The starting design is a 63-residue minibinder aimed at a type II restriction enzyme from Helicobacter pylori, possibly a single domain of it.

Starting binder: PEISIKFKNKKDRKIFKKFLRKLAKLSKDPEAKKFFYKLINKDKGNPDEVVKLLKFLLKFFLK

Target: MVFIFDGVVGIEIKFSKNDKGEKNLQTSRPMWNSNLPKPNAIYVYGVANLDITFFKGSDILSYETREILLKYFDTLDKDEESLKNALKDLENPFGFAPYIRKAYEHKKEFSNHHQIESFFSPNHILREQNVLEFLKTLAH

In silico complex, binder last:
Amino acid sequence: MVFIFDGVVGIEIKFSKNDKGEKNLQTSRPMWNSNLPKPNAIYVYGVANLDITFFKGSDILSYETREILLKYFDTLDKDEESLKNALKDLENPFGFAPYIRKAYEHKKEFSNHHQIESFFSPNHILREQNVLEFLKTLAH
Amino acid sequence: PEISIKFKNKKDRKIFKKFLRKLAKLSKDPEAKKFFYKLINKDKGNPDEVVKLLKFLLKFFLK
């Protein structure tokens, strides 16, 4: 779903099933697949029938961190091309190739905290208020 | 500004309506709150009505 003001602004809706009850609210994370949060987009995240929250992309992933994450997959693309060139004239009739799934997830070891922050932590109140303020700036 | 919203399914529309309800609660304009709740409660899943709700919300922010 795309929603545009004087530039590129979208509202994207994400949803997680309630597979494991109320604990799932605090540990639930949206799926990003091959995409990262866009800094100026609004995301609405719902967990089963428990609750929803919403946030601006830049409030969950900074511009600087986003750029580094994006650059990593660009580097992998260049490495893959080099691999293809190294193998192009060699015997490989069955097409053996590495499989690298380029998807983004939420991993504790990449967090700069002791745990991954919940999208429904008390900070969600501030993130939701920031969306209201962001919408006010777009209206001007 | 021009607004375009597309929903893939009824679930996304329902979640978007919950989003609009929370935005209305955050609003400090009591007249805007009454209008949002009335309009949201009358929405029968028509995508055009949800877009109208968002355009109305933004109109209050322009004032």

The binder's first helix lies across the target's strands, touching target I13, F15, V44, I52 and F54. Its third helix meets the target helix carrying L132, L135 and A139, and its first strand rests against target F3 and F5. All structures and outcomes here come from computational prediction, and none has been measured in an experiment.

## Step 1: L26M

Binder L26, in the first helix, touches target F54 and E128. With methionine, predicted affinity increases, and the replacement is kept. M26 holds both contacts and adds target Q129 and L132, although binder L23 loses L132. The longer, flexible side chain probably follows the target helix better.

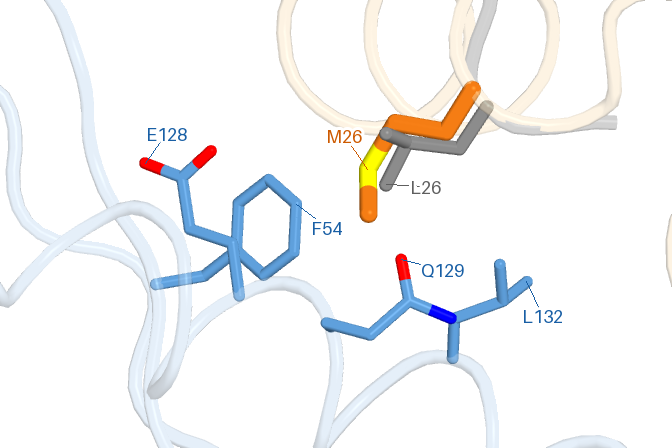
L26M, with the old side chain gray, the new one orange, and target F54, E128, Q129 and L132 blue. In every panel, a dashed line is a polar contact in that particular model; some don't hold up in repeat predictions, and the text doesn't count them.

## Step 2: I15F

In the same helix, binder I15 rests on target I13 and F15. Phenylalanine makes a poorer predicted binder, so isoleucine stays. The ring trades target F15 for G46 and I52, while binder D12 loses target I13, suggesting an awkward fit.

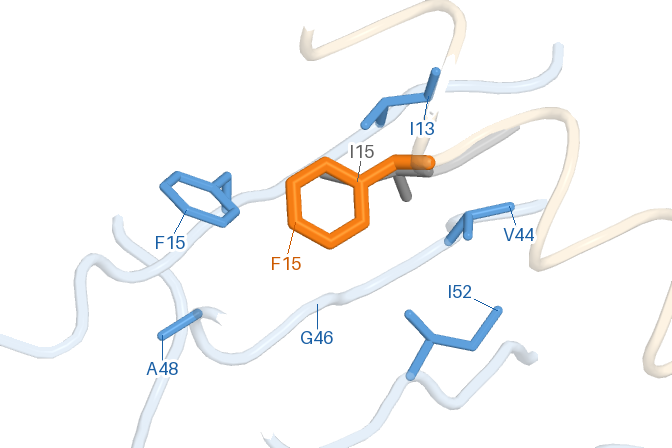
I15F among target I13, F15, G46 and I52.

## Step 3: I5R

Binder I5, on the first strand, contacts target F3. Arginine is predicted to be harmful and is dropped. It has no reliable modelled position, but a charge plausibly suits this nonpolar contact poorly.

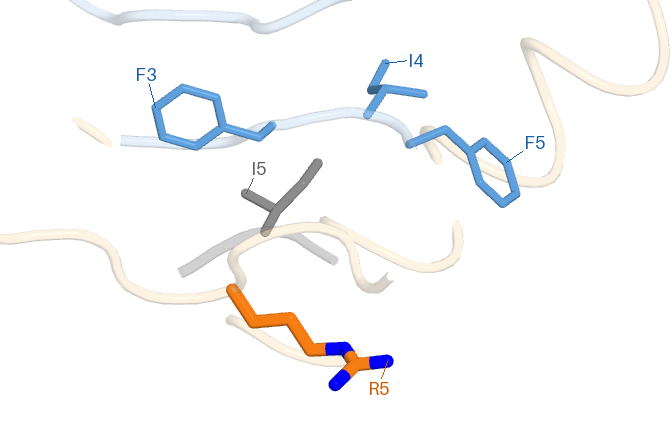
I5R near target F3, I4 and F5.

## Step 4: K22V

From the first helix, binder K22 forms a salt bridge with target E128, hydrogen-bonds to the I52 backbone and leans on F54. Predicted affinity decreases sharply with valine, and lysine stays. The resulting pose is uncertain, but valine can form neither polar bond, which likely explains the loss.

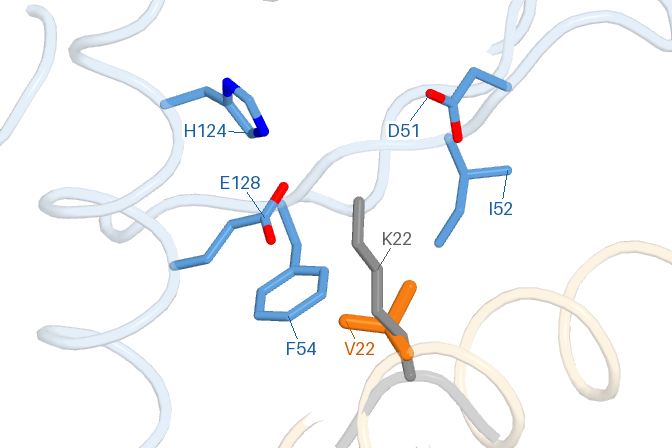
K22V laid onto the earlier pose, beside target I52, F54 and E128.

## Step 5: K22L

Leucine now replaces the same lysine linking target I52, F54 and E128. This is a far poorer predicted binder than the best design so far and is discarded. It cannot be placed confidently either. A longer hydrocarbon than valine does not help, pointing to lysine's charged tip as the missing feature.

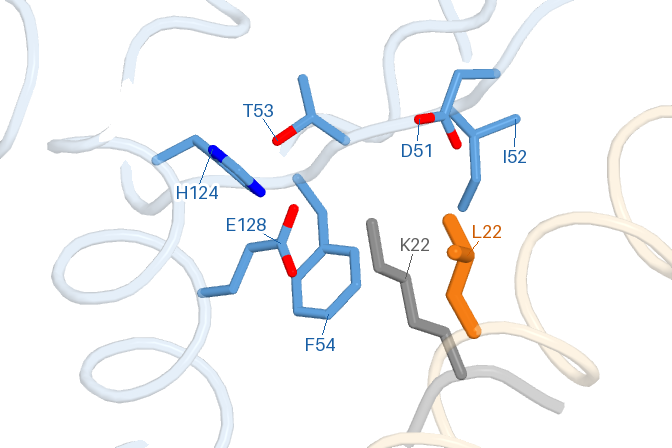
K22L laid onto the earlier pose, near target D51, I52 and E128.

## Step 6: P47E

Binder P47, in the third helix, makes no lasting target contact. Glutamate is predicted to be helpful and is carried forward. It has no steady partner either, so its contacts do not explain the gain. An indirect effect on the binder's fold or seating is possible.

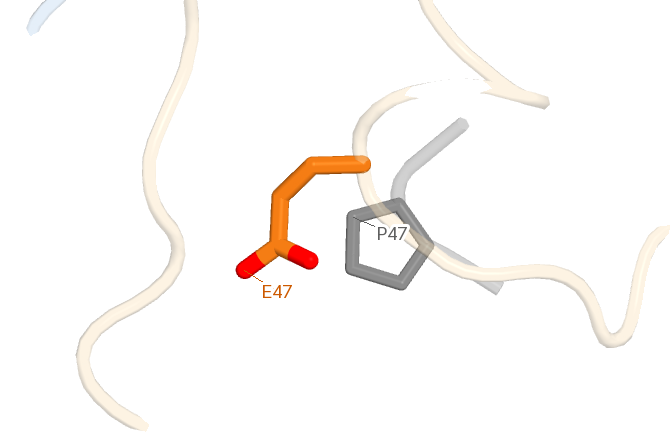
P47E, with the old binder laid onto the new pose and no target residue close enough to draw.

## Step 7: L58D

Farther along that helix, binder L58 sits against target L135 and A139. Aspartate is predicted to be very harmful, so leucine remains. No dependable pose emerges, and burying a charge against these nonpolar residues would probably be costly.

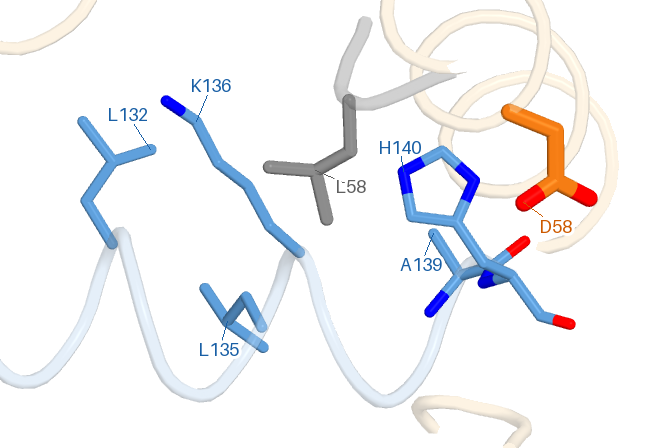
L58D laid onto the earlier pose, facing target L135 and A139.

## Step 8: I3P

Binder I3, on the first strand, began against target F5 but touches I11 in the best design so far. Proline causes a large decrease in predicted affinity and is rejected. Its placement is unclear. Proline restricts the backbone and lacks an amide hydrogen, so it may disrupt the strand as well as remove a contact.

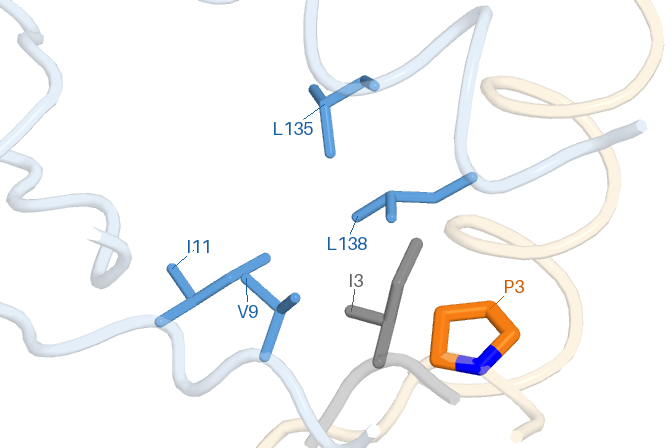
I3P laid onto the earlier pose, near target V9, I11 and L138.

## Step 9: I15L

Binder I15, still on target I13 and F15, becomes its isomer leucine. Predicted affinity decreases, and isoleucine is retained. Leucine touches the same residues, so the contacts offer no explanation. With phenylalanine also poorer, isoleucine's particular shape may matter.

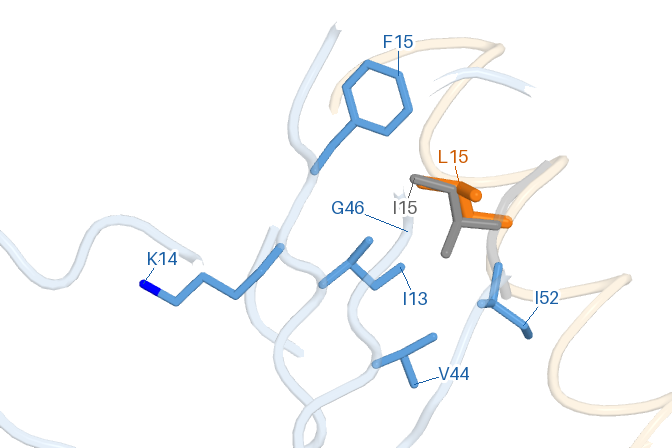
I15L beside target I13 and F15.

## Step 10: K11Q+D12E+V50M

In the binder's first helix, K11 touches target F15 and D12 touches target I13, while V50 in its third helix has no steady target contact. Together the replacements give a better predicted binder, and all are kept. Q11 and E12 have the same partners as before, and M50 gains none. The cause is unclear, and no single replacement can be credited.

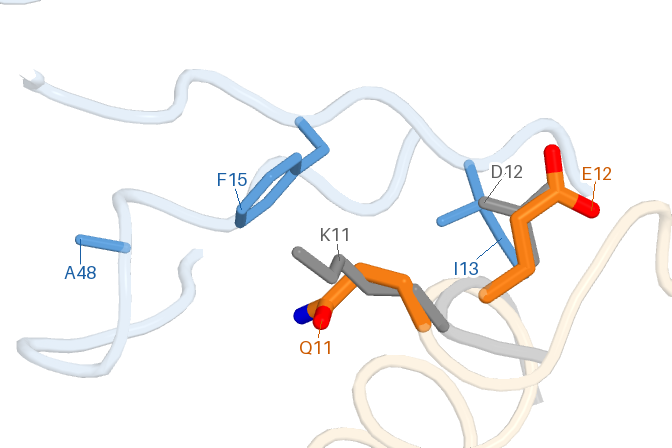
K11Q and D12E near target I13, F15 and A48.

## Step 11: F16A

Binder F16, in the first helix, lies against target I11 and I13. Trimming it to alanine increases predicted affinity, making this the best design so far. A16 only grazes target I13, but binder F19 gains target I11, binder I3 gains L138, and binder L62 gains K136. Removing the ring may let the surrounding interface settle closer.

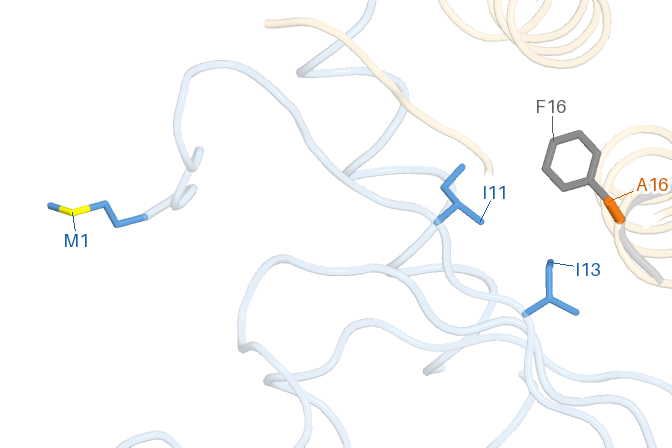
F16A beside target I11 and I13.

## Step 12: L58D

Aspartate replaces binder L58 in the updated design, where leucine still meets target L135 and A139. Predicted affinity again decreases steeply, and leucine stays. The pose is unresolved, but the intervening changes apparently leave this patch just as unsuited to a negative charge.

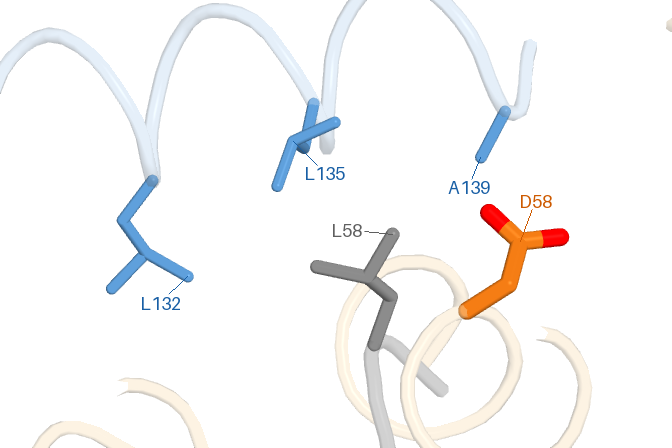
L58D near target L132, L135 and A139.

## Step 13: I5Y

Binder I5 now rests on target I11. Tyrosine is predicted to be very harmful and is not kept. Y5 merely brushes target I13, and binder S4 loses its backbone hydrogen bond to target I11. Binder I3 and L23 also lose target L138 and L132, respectively. The bulky ring probably disturbs the pairing between binder and target strands.

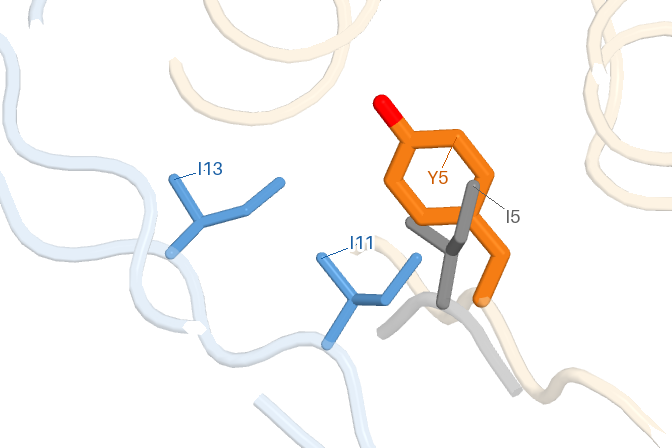
I5Y beside target I11 and I13.

## Step 14: L23V

Binder L23, in the first helix, spans target F54 and L132. Valine gives a poorer predicted binder and is dropped. It keeps L132 but seems too short to reach F54, and a new contact between binder I3 and target L135 does not compensate.

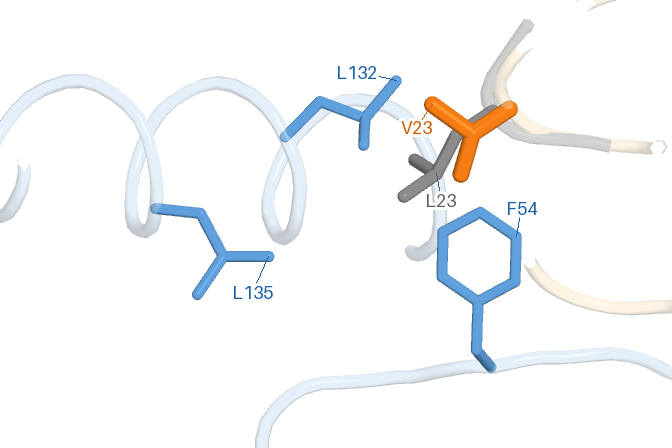
L23V among target F54, L132 and L135.

## Step 15: I15F+K18M+F19A

Along the first helix, binder I15 touches target I13 and F15, binder K18 touches I52, and binder F19 covers I11, V44 and F54. Predicted affinity decreases greatly, and the set is discarded. No trustworthy pose results. I15F was already unfavorable alone, and losing the F19 ring may leave a cavity, but their shares cannot be separated from that of K18M.

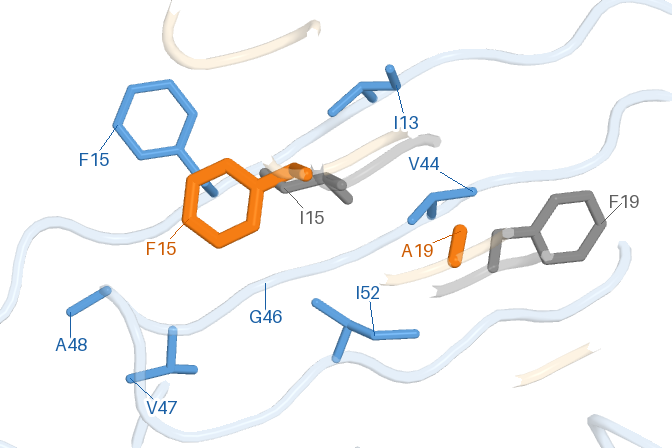
I15F and F19A near target I13, F15, V44 and I52.

## Step 16: F19Y

Binder F19 alone changes, adding a hydroxyl to the ring that contacts target I11, V44 and F54. The result is a much poorer predicted binder, so phenylalanine stays. Although the new pose is uncertain, the hydroxyl may lack room or a hydrogen-bond partner in this nonpolar pocket.

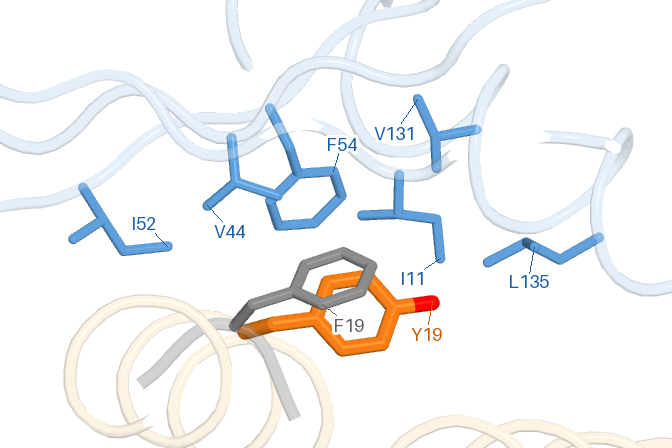
F19Y laid onto the earlier pose, among target I11, V44 and F54.

## Step 17: I5V+A16L+L54I

Binder I5 contacts target I11, binder A16 grazes I13, and binder L54, in the third helix, grazes I11 and L135. The combination is predicted to be very harmful and is set aside. The pose shifts: V5 meets target V2, L16 brushes V2 and I13, and I54 meets I4. Despite some new contacts elsewhere, binder E2 loses its backbone bond to target G7. Disturbed strand pairing may contribute, though no replacement is tested separately.

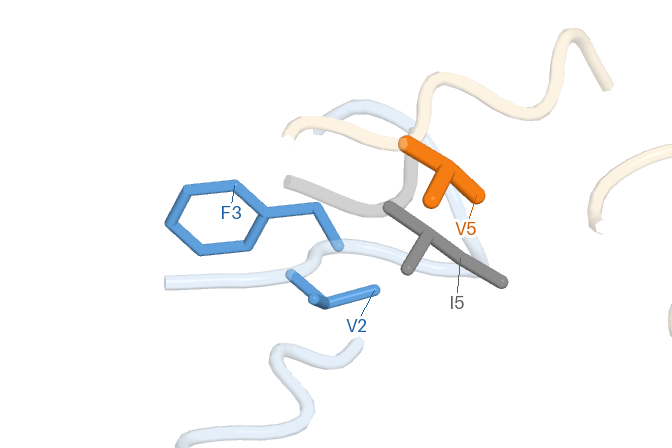
I5V near target V2 and F3, with the old binder laid onto the new pose.

## Step 18: F19L+L23K+F61Q

Binder F19 sits on target I11, V44 and F54, binder L23 on F54 and L132, and binder F61, in the third helix, on L132 and K136. Replacing them together sharply decreases predicted affinity, and none of the changes is kept. The variant cannot be positioned reliably. Shrinking one hydrophobic side chain and making the others polar probably erodes the nonpolar interface.

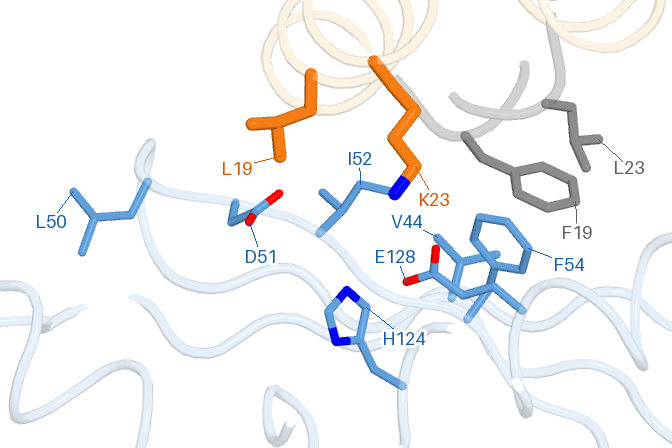
F19L and L23K laid onto the earlier pose, near target V44, I52 and F54.

## The final design

The best design overall carries K11Q+D12E+F16A+L26M+P47E+V50M. It is a far better predicted binder than the start, with a confidently modelled interface.

Final binder: PEISIKFKNKQERKIAKKFLRKLAKMSKDPEAKKFFYKLINKDKGNEDEMVKLLKFLLKFFLK

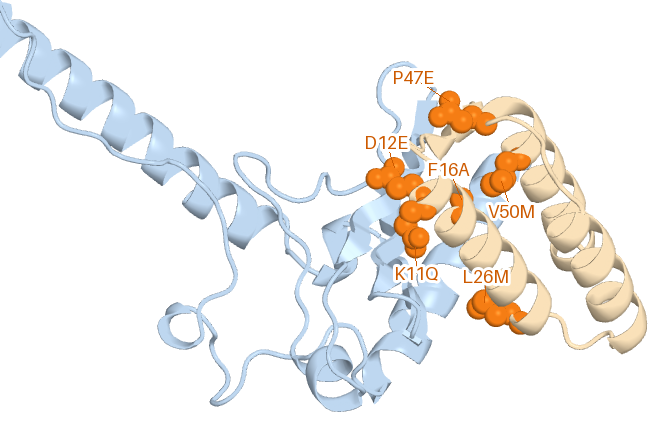
The final complex, with the target pale blue, the binder pale orange and side chains that differ from the start as orange spheres.

## What this target wants

The predictions favor a closely fitted hydrophobic face. On the binder's first helix, that means isoleucine at 15 against target I13 and F15, phenylalanine at 19 against I11, V44 and F54, leucine at 23 spanning F54 and L132, and methionine at 26 reaching Q129 and L132. Binder L58, F61 and L62 extend this face along the target helix.

The modelled interface also has polar anchors. Binder K22 engages target D51, E128 and the I52 backbone, while the backbones of binder E2 and S4 pair with target G7, V9 and I11, supported by isoleucines at binder positions 3 and 5.

On the binder, the predictions also favor alanine over phenylalanine at 16 and glutamate over proline at 47, with Q11, E12 and M50 supported only as a group. They disfavor proline at 3, arginine or tyrosine at 5, leucine or phenylalanine at 15, a hydroxyl at 19, nonpolar replacements at 22, a shorter side chain at 23 and a negative charge at 58.